The target is a DUF4936 family protein from Bacillales: MLTVFIEYKLDTEKRSHALRLLTSMAGRMEAMGAHQYRLMEGLDQPGLFVETFEVETVQIYEEIKANRLADQDFCDCISGGAAKLHVWAFRPA

The starting binder is a 115-residue nanobody (VHH): QLQLVESGGGLVQAGGSMRLSCAASRNTNNMRMGWHRQAPGKQRELVAKIVATVTNYADSVKGRFTISRDNTKNTVYLQMNSLKVEDTAVYYCAAYDYNVASDYWGQGTQVTVSS

Folding the sequences together gives this model.
């Protein structure tokens, strides 16, 4: 089981549009094989977001990472665009 | 309300090459696209899939087949090289839309590899 983190800062002017897109993100990630999806915003850093979820395989992680980086509508809401969508996977230590 | 149309199938000699095309009726950028095949008397099996830029292949075709996509044409391709008689099947294009959790299938195209 791998834990995935997705981190980005939303462009202030596109926050409302991004949050609308995010209302369906849990379902979309679950359809791709994610479990235990959570969306969080920085307590002291408004507009900084972290999504976290678990996946069973590296293949599922790679597919999700590629899908998210290619999602132009969402990435256009990120300050700095797709280059600032940070995606990592971690295994239990 | 997504339509998939395969083309490019036919008869080919063993060792030859063939390219299949799958034209989609609308943008498929956020979908898993793939090719499946069904040989006579066998179950339908995944051949290749593509999610954004990430590809995956069945072991039986790895190194011989290549899936690719052209998003400007809403088209997915399967380049098949070094064809074997065992590759003879009806090939189906498939799409899975993650936003609505729905599958879409083409009607299939016959590929026949003769020795």
């Amino acid at each position: 089981m791998l834990t995935v983190f997705i981190e980005y800062k939303l462009d202030t002017e596109k926050r409302s549009h991004a949050l609308r897109l995010l209302t369906s993100m849990a379902g979309r990630m679950e359809a791709m094989g994610a479990h235990q999806y959570r969306l969080m915003e920085g307590l002291d850093q408004p507009g900084l977001f972290v999504e976290t979820f678990e996946v069973e395989t590296v293949q599922i992680y790679e597919e999700i990472k590629a899908n998210r980086l290619a999602d132009q509508d969402f990435c256009d809401c990120i300050s700095g665009g797709a280059a600032k969508l940070h995606v990592w996977a971690f295994r239990p230590a | 309300q997504l339509q998939l149309v395969e083309s490019g199938g036919g008869l080919v000699q063993a060792g030859g090459s063939m390219r299949l095309s799958c034209a989609a009726s609308r943008n498929t950028n956020n979908m898993r696209m793939g090719w499946h095949r069904q040989a006579p008397g066998k179950q339908r099996e995944l051949v290749a899939k593509i999610v954004a830029t990430v590809t995956n292949y069945a072991d039986s075709v790895k190194g011989r087949f290549t899936i690719s996509r052209d998003n400007t044409k809403n088209t997915v391709y399967l380049q098949m090289n070094s064809l074997k008689v065992e590759d003879t099947a009806v090939y189906y294009c498939a799409a899975y839309d993650y936003n609505v959790a729905s599958d879409y299938w083409g009607q299939g195209t016959q590929v026949t590899v003769s020795s």

Numbering runs sequentially along each chain and follows no antibody scheme. All structures and outcomes here are computed, and none is measured in an experiment.

The site is mostly helical. One stretch of the target presents S24, G27, R28, A31 and M32, placing a positive charge beside a small nonpolar patch. Another, more acidic, presents Q59, E62, E63, A66, N67 and A70, followed by the loop residue D71.

In the starting binder's CDR2, K49 forms a salt bridge with target E63, and V51 rests against the same glutamate. Binder A52 meets target A66, V54 lies across target E62, E63 and A66, and N56 touches and hydrogen-bonds to target Q59. In CDR3, Y98 covers target A31 and M32. Every mutation is made in the binder, starting from the best design so far, called the reference.

## Round 1

With N30->T/A52->G/N99->D, the modelled complex seems more tightly bound. In CDR1, N30 only grazes target R28, N67 and D71, whereas T30 sits against R28 and D71 and makes a backbone hydrogen bond to N67. In CDR3, D99 turns a glancing contact with target R28 into close packing and a salt bridge, as suits a carboxylate facing arginine.

G52 gives up alanine's packing and just brushes target A66 and A70, while binder N56 loses its packing against target Q59. The gains around R28 plausibly outweigh these losses, though no single mutation can take the credit. All three enter the reference.

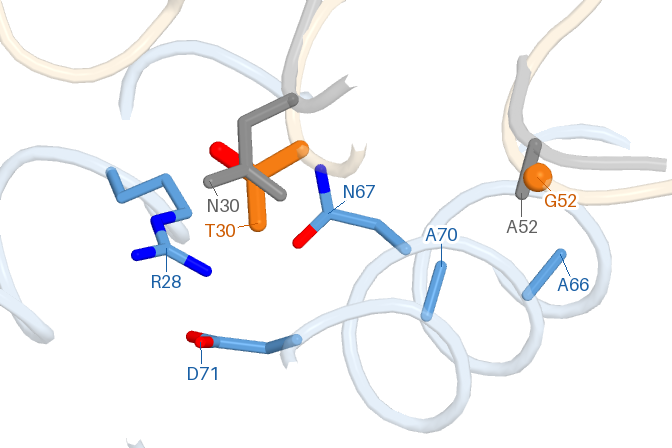
N30->T and A52->G near target R28, A66, N67, A70 and D71, with old side chains gray, new ones orange and target residues blue. Each close-up shows one of several predicted models, with close polar atoms joined by dashes; some don't hold up in repeat predictions, and the text doesn't count them.

## Round 2

Under K49->I/V51->A/D99->G, interaction with the target is predicted to be strongly disfavored. The variant cannot be placed reliably, so its contacts are unknown. It removes the charges that pair with target E63 and R28 and shrinks the valine beside E63, any of which could contribute. The reference stands.

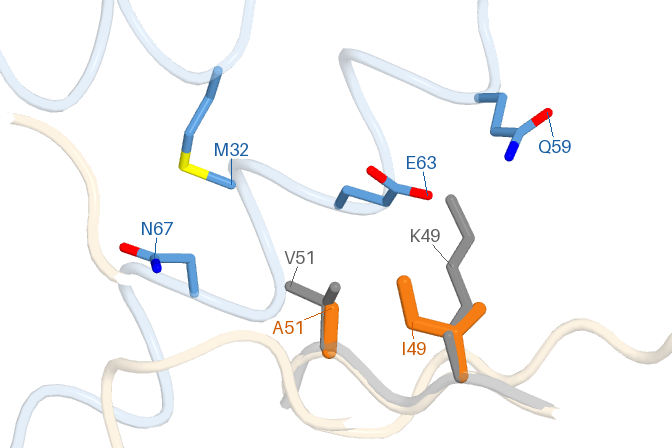
K49->I and V51->A, overlaid on the reference pose near target M32, Q59, E63 and N67.

## Round 3

Following V51->E, the complex is predicted to be much less stable. V51 lies against target E63, and the glutamate variant finds no dependable binding position. Repulsion between neighboring carboxylates is a likely factor, along with the loss of valine's nonpolar surface. V51 stays.

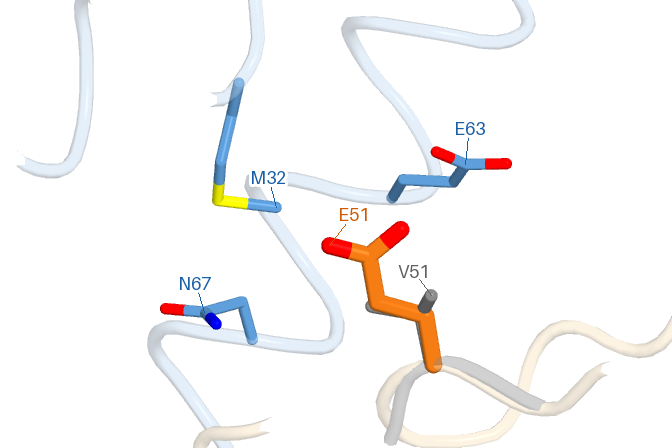
V51->E, overlaid on the reference pose near target M32, E63 and N67.

## Round 4

Variant K49->T gives a predicted affinity loss. Lysine reaches target E63 to form a salt bridge, while the short, neutral threonine makes no lasting contact with the target. This single change suggests that the charge pair is useful, and K49 is retained.

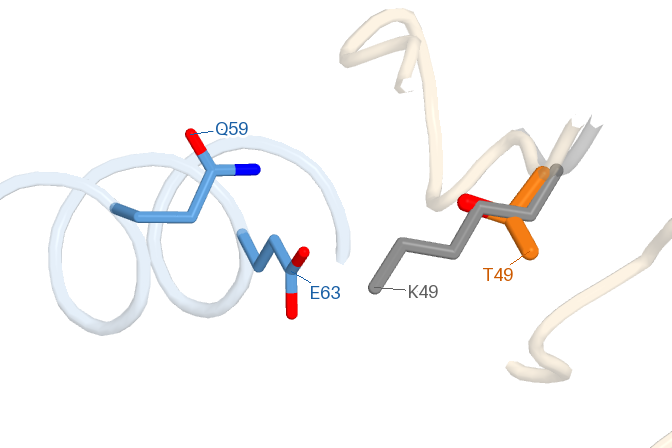
K49->T beside target Q59 and E63.

## Round 5

Relative to the reference, T30->H seems to strongly disfavor complex formation in the prediction. Threonine fits against target R28 and D71, with a backbone hydrogen bond to N67, but histidine leaves the binder's placement uncertain. Its ring may be too bulky for this spot. The mutation is dropped.

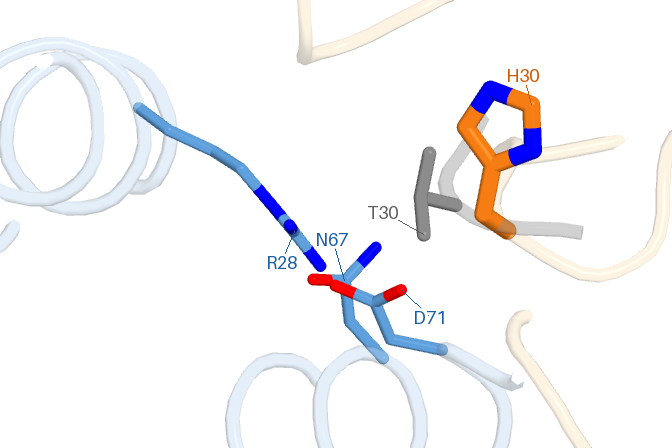
T30->H beside target R28, N67 and D71.

## Round 6

With N56->T, the computed complex seems more tightly bound. In the reference, N56 only skims target Q59 and E63. Threonine restores a hydrogen bond to Q59, perhaps because its hydroxyl, on a short branched side chain, is better positioned for the glutamine amide. T56 joins the reference.

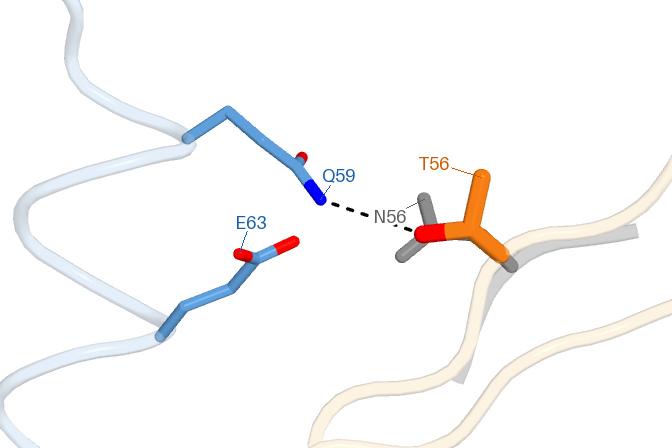
N56->T beside target Q59 and E63.

## Round 7

Under V100->I, interaction with the target is expected to be essentially unaffected. Neither side chain at this CDR3 position keeps in contact with the target, so the added carbon appears to have nothing to engage. The reference keeps V100.

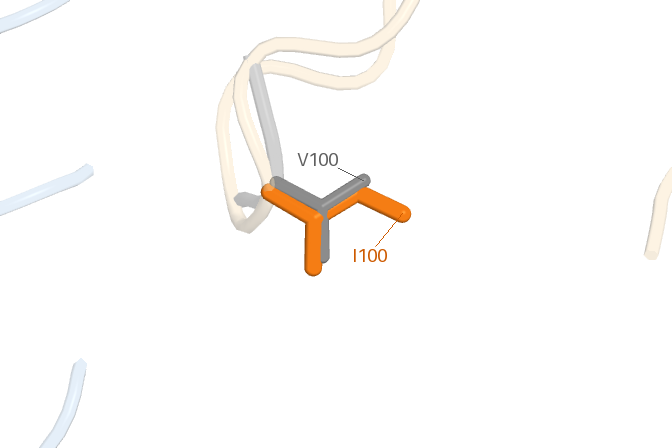
V100->I, with no target residue near enough to be drawn.

## Round 8

Following V54->Y, the modelled complex is about equally stable. Tyrosine keeps valine's contacts with target E62 and E63 but loses A66. Elsewhere, binder V51 gains packing against target N67, and binder N29 loses its hydrogen bond to the backbone of target A70. These shifts may roughly cancel, and V54 remains.

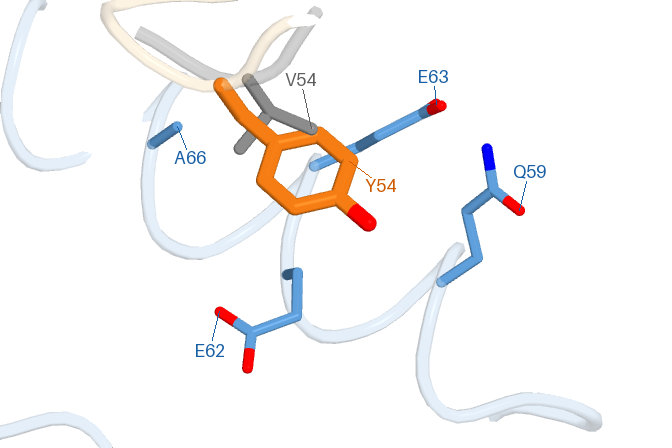
V54->Y beside target Q59, E62, E63 and A66.

## Round 9

Variant Y98->I gives a large predicted affinity loss. Tyrosine covers target A31 and M32, and with isoleucine no reliable complex emerges. Nonpolar character alone seems insufficient: the patch may need the reach and flat face of the aromatic ring, a common partner for methionine. Y98 stays.

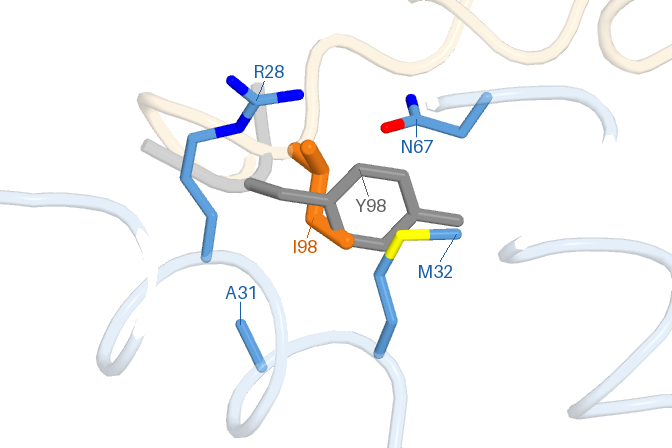
Y98->I beside target R28, A31, M32 and N67.

## Round 10

Relative to the reference, T30->P/T56->R/Y98->G is predicted to disfavor complex formation sharply. The new contacts cannot be read, because the binder has no well-defined placement. Proline constrains the backbone where it bonds to target N67, arginine replaces the hydrogen-bond partner of target Q59, and glycine strips the ring from target A31 and M32. Their effects cannot be separated, and none is kept.

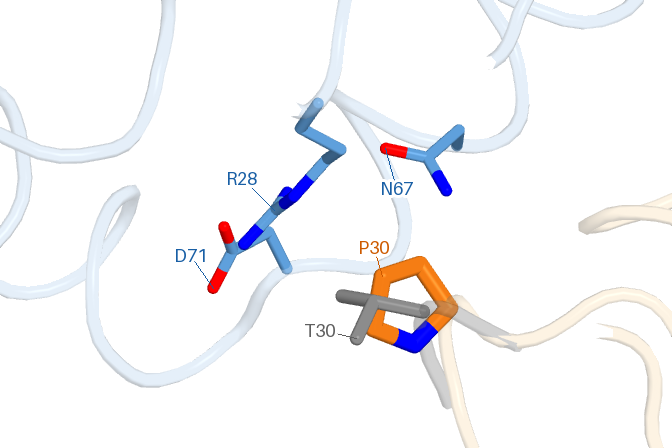
T30->P, overlaid on the reference pose near target R28, N67 and D71.

## Round 11

With A101->K, the predicted complex seems more tightly bound. Alanine at this CDR3 position has no persistent target contact, whereas lysine lies against target A31. No salt bridge appears, so the benefit may come from lysine's long hydrocarbon stem reaching the nonpolar patch. K101 is carried forward.

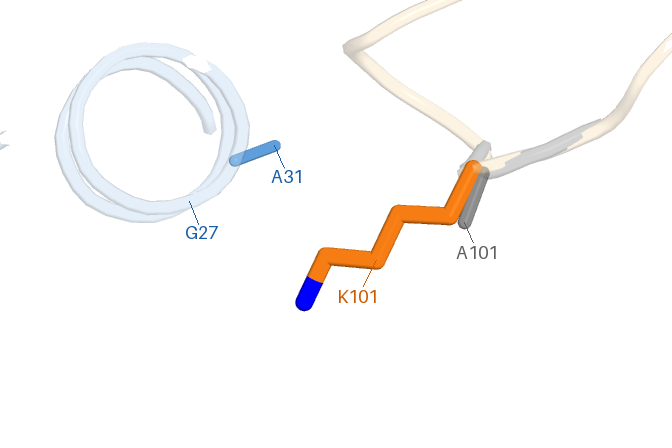
A101->K beside target G27 and A31.

## Round 12

Under Y98->R, interaction with the target is expected to be heavily disfavored. The ring over target A31 and M32 is gone, and no trustworthy arrangement replaces it. A positive charge near target R28 may hurt, but the similar result with isoleucine points to the missing tyrosine as the shared cause. The reference is unchanged.

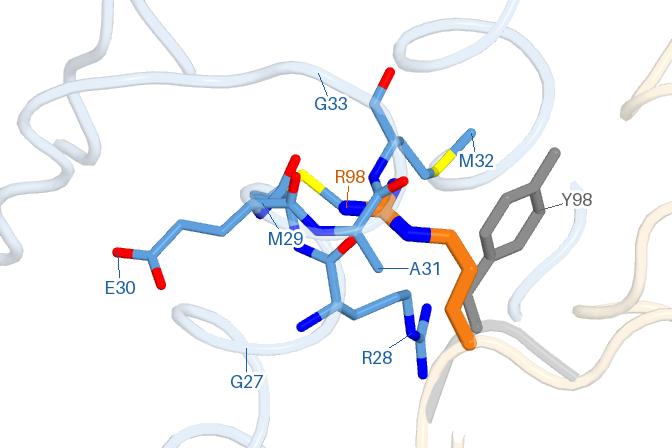
Y98->R, overlaid on the reference pose along target G27 to G33, including R28, A31 and M32.

## Round 13

Following T30->Y, the computed complex is much less stable. Tyrosine preserves the packing against target R28 and the backbone hydrogen bond to N67, but loses D71. Binder Y98 also picks up contact with target R28. These modest shifts do not fully explain so large a drop, although together with histidine the result suggests that rings fit poorly here. T30 stays.

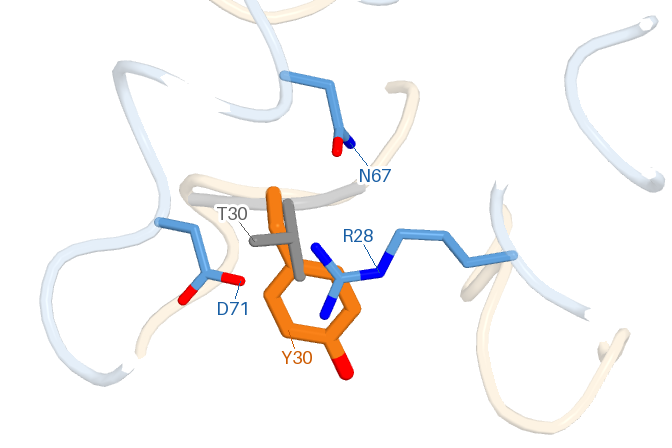
T30->Y beside target R28, N67 and D71.

## Round 14

Variant V54->K/Y98->G/D99->F gives a large predicted affinity loss. In the current reference, V54 touches target E62 and E63, Y98 covers A31 and M32, and D99 pairs with R28. The variant has no settled binding mode. Lysine might suit the glutamates, but its effect cannot be judged when the tyrosine and the aspartate are removed with it. All three mutations are dropped.

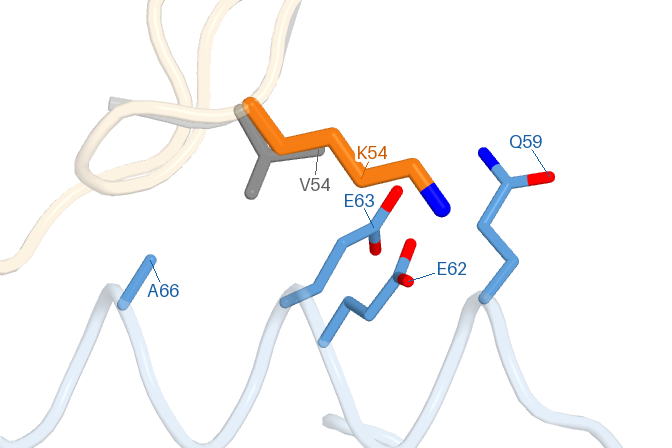
V54->K, overlaid on the reference pose near target Q59, E62, E63 and A66.

## Round 15

Relative to the reference, V51->N seems to greatly disfavor formation of the modelled complex. Asparagine trades packing against target E63 for a hydrogen bond to N67, and binder Y98 gains contact with target R28. Meanwhile, binder K49 loses its salt bridge to E63, and T56 its hydrogen bond to target Q59. Valine may help hold its CDR2 neighbors in position, and it is retained.

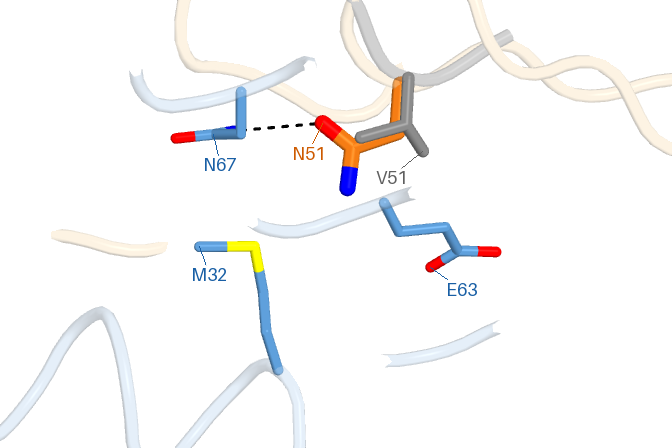
V51->N beside target M32, E63 and N67.

## Round 16

With V51->T, the predicted complex seems far more loosely bound. Threonine has nearly valine's shape and still rests against target E63, so the contacts do not explain the result. One inference, consistent with glutamate and asparagine too, is that a polar group here pays a cost for shedding water. V51 stays.

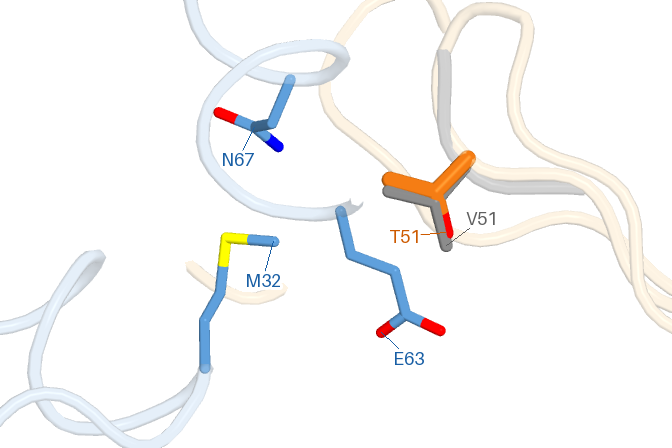
V51->T beside target M32, E63 and N67.

## Final design

The best design is the reference from round 11, carrying N30->T/A52->G/N56->T/N99->D/A101->K. It is predicted to bind far better than the start, and its interface is modelled with confidence.

Final sequence: QLQLVESGGGLVQAGGSMRLSCAASRNTNTMRMGWHRQAPGKQRELVAKIVGTVTTYADSVKGRFTISRDNTKNTVYLQMNSLKVEDTAVYYCAAYDYDVKSDYWGQGTQVTVSS

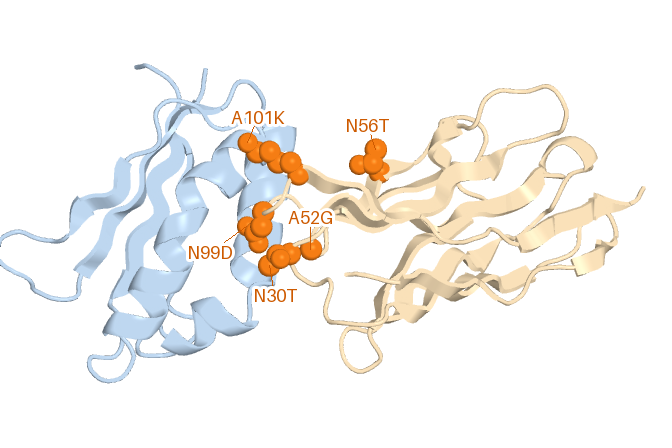
The whole final complex, with the target pale blue, the binder pale orange and side chains that differ from the start as orange spheres.

## What the target wants

Along the target's acidic helix, the predictions favor a long positive side chain at binder position 49 and a compact nonpolar valine at 51, both meeting target E63, with threonine at 56 to hydrogen-bond to target Q59. Binder V54 adds packing against target E62 and E63, though tyrosine does about as well. In CDR1, the small T30 spans target R28, N67 and D71, while binder N29 bonds to the backbone of target A70.

In CDR3, the predictions favor tyrosine at 98 over target A31 and M32, and the reach of lysine at 101 toward A31. Binder D99 supplies a negative partner for target R28, although its benefit, like that of G52, is never isolated. Position 100 makes no lasting contact and accepts valine or isoleucine.

The changes to avoid in the binder are polar or charged residues at 51, bulky rings at 30, loss of the charge at 49 and replacement of Y98. A new hydrogen bond is also no assurance of better predicted binding when neighboring contacts are lost with it.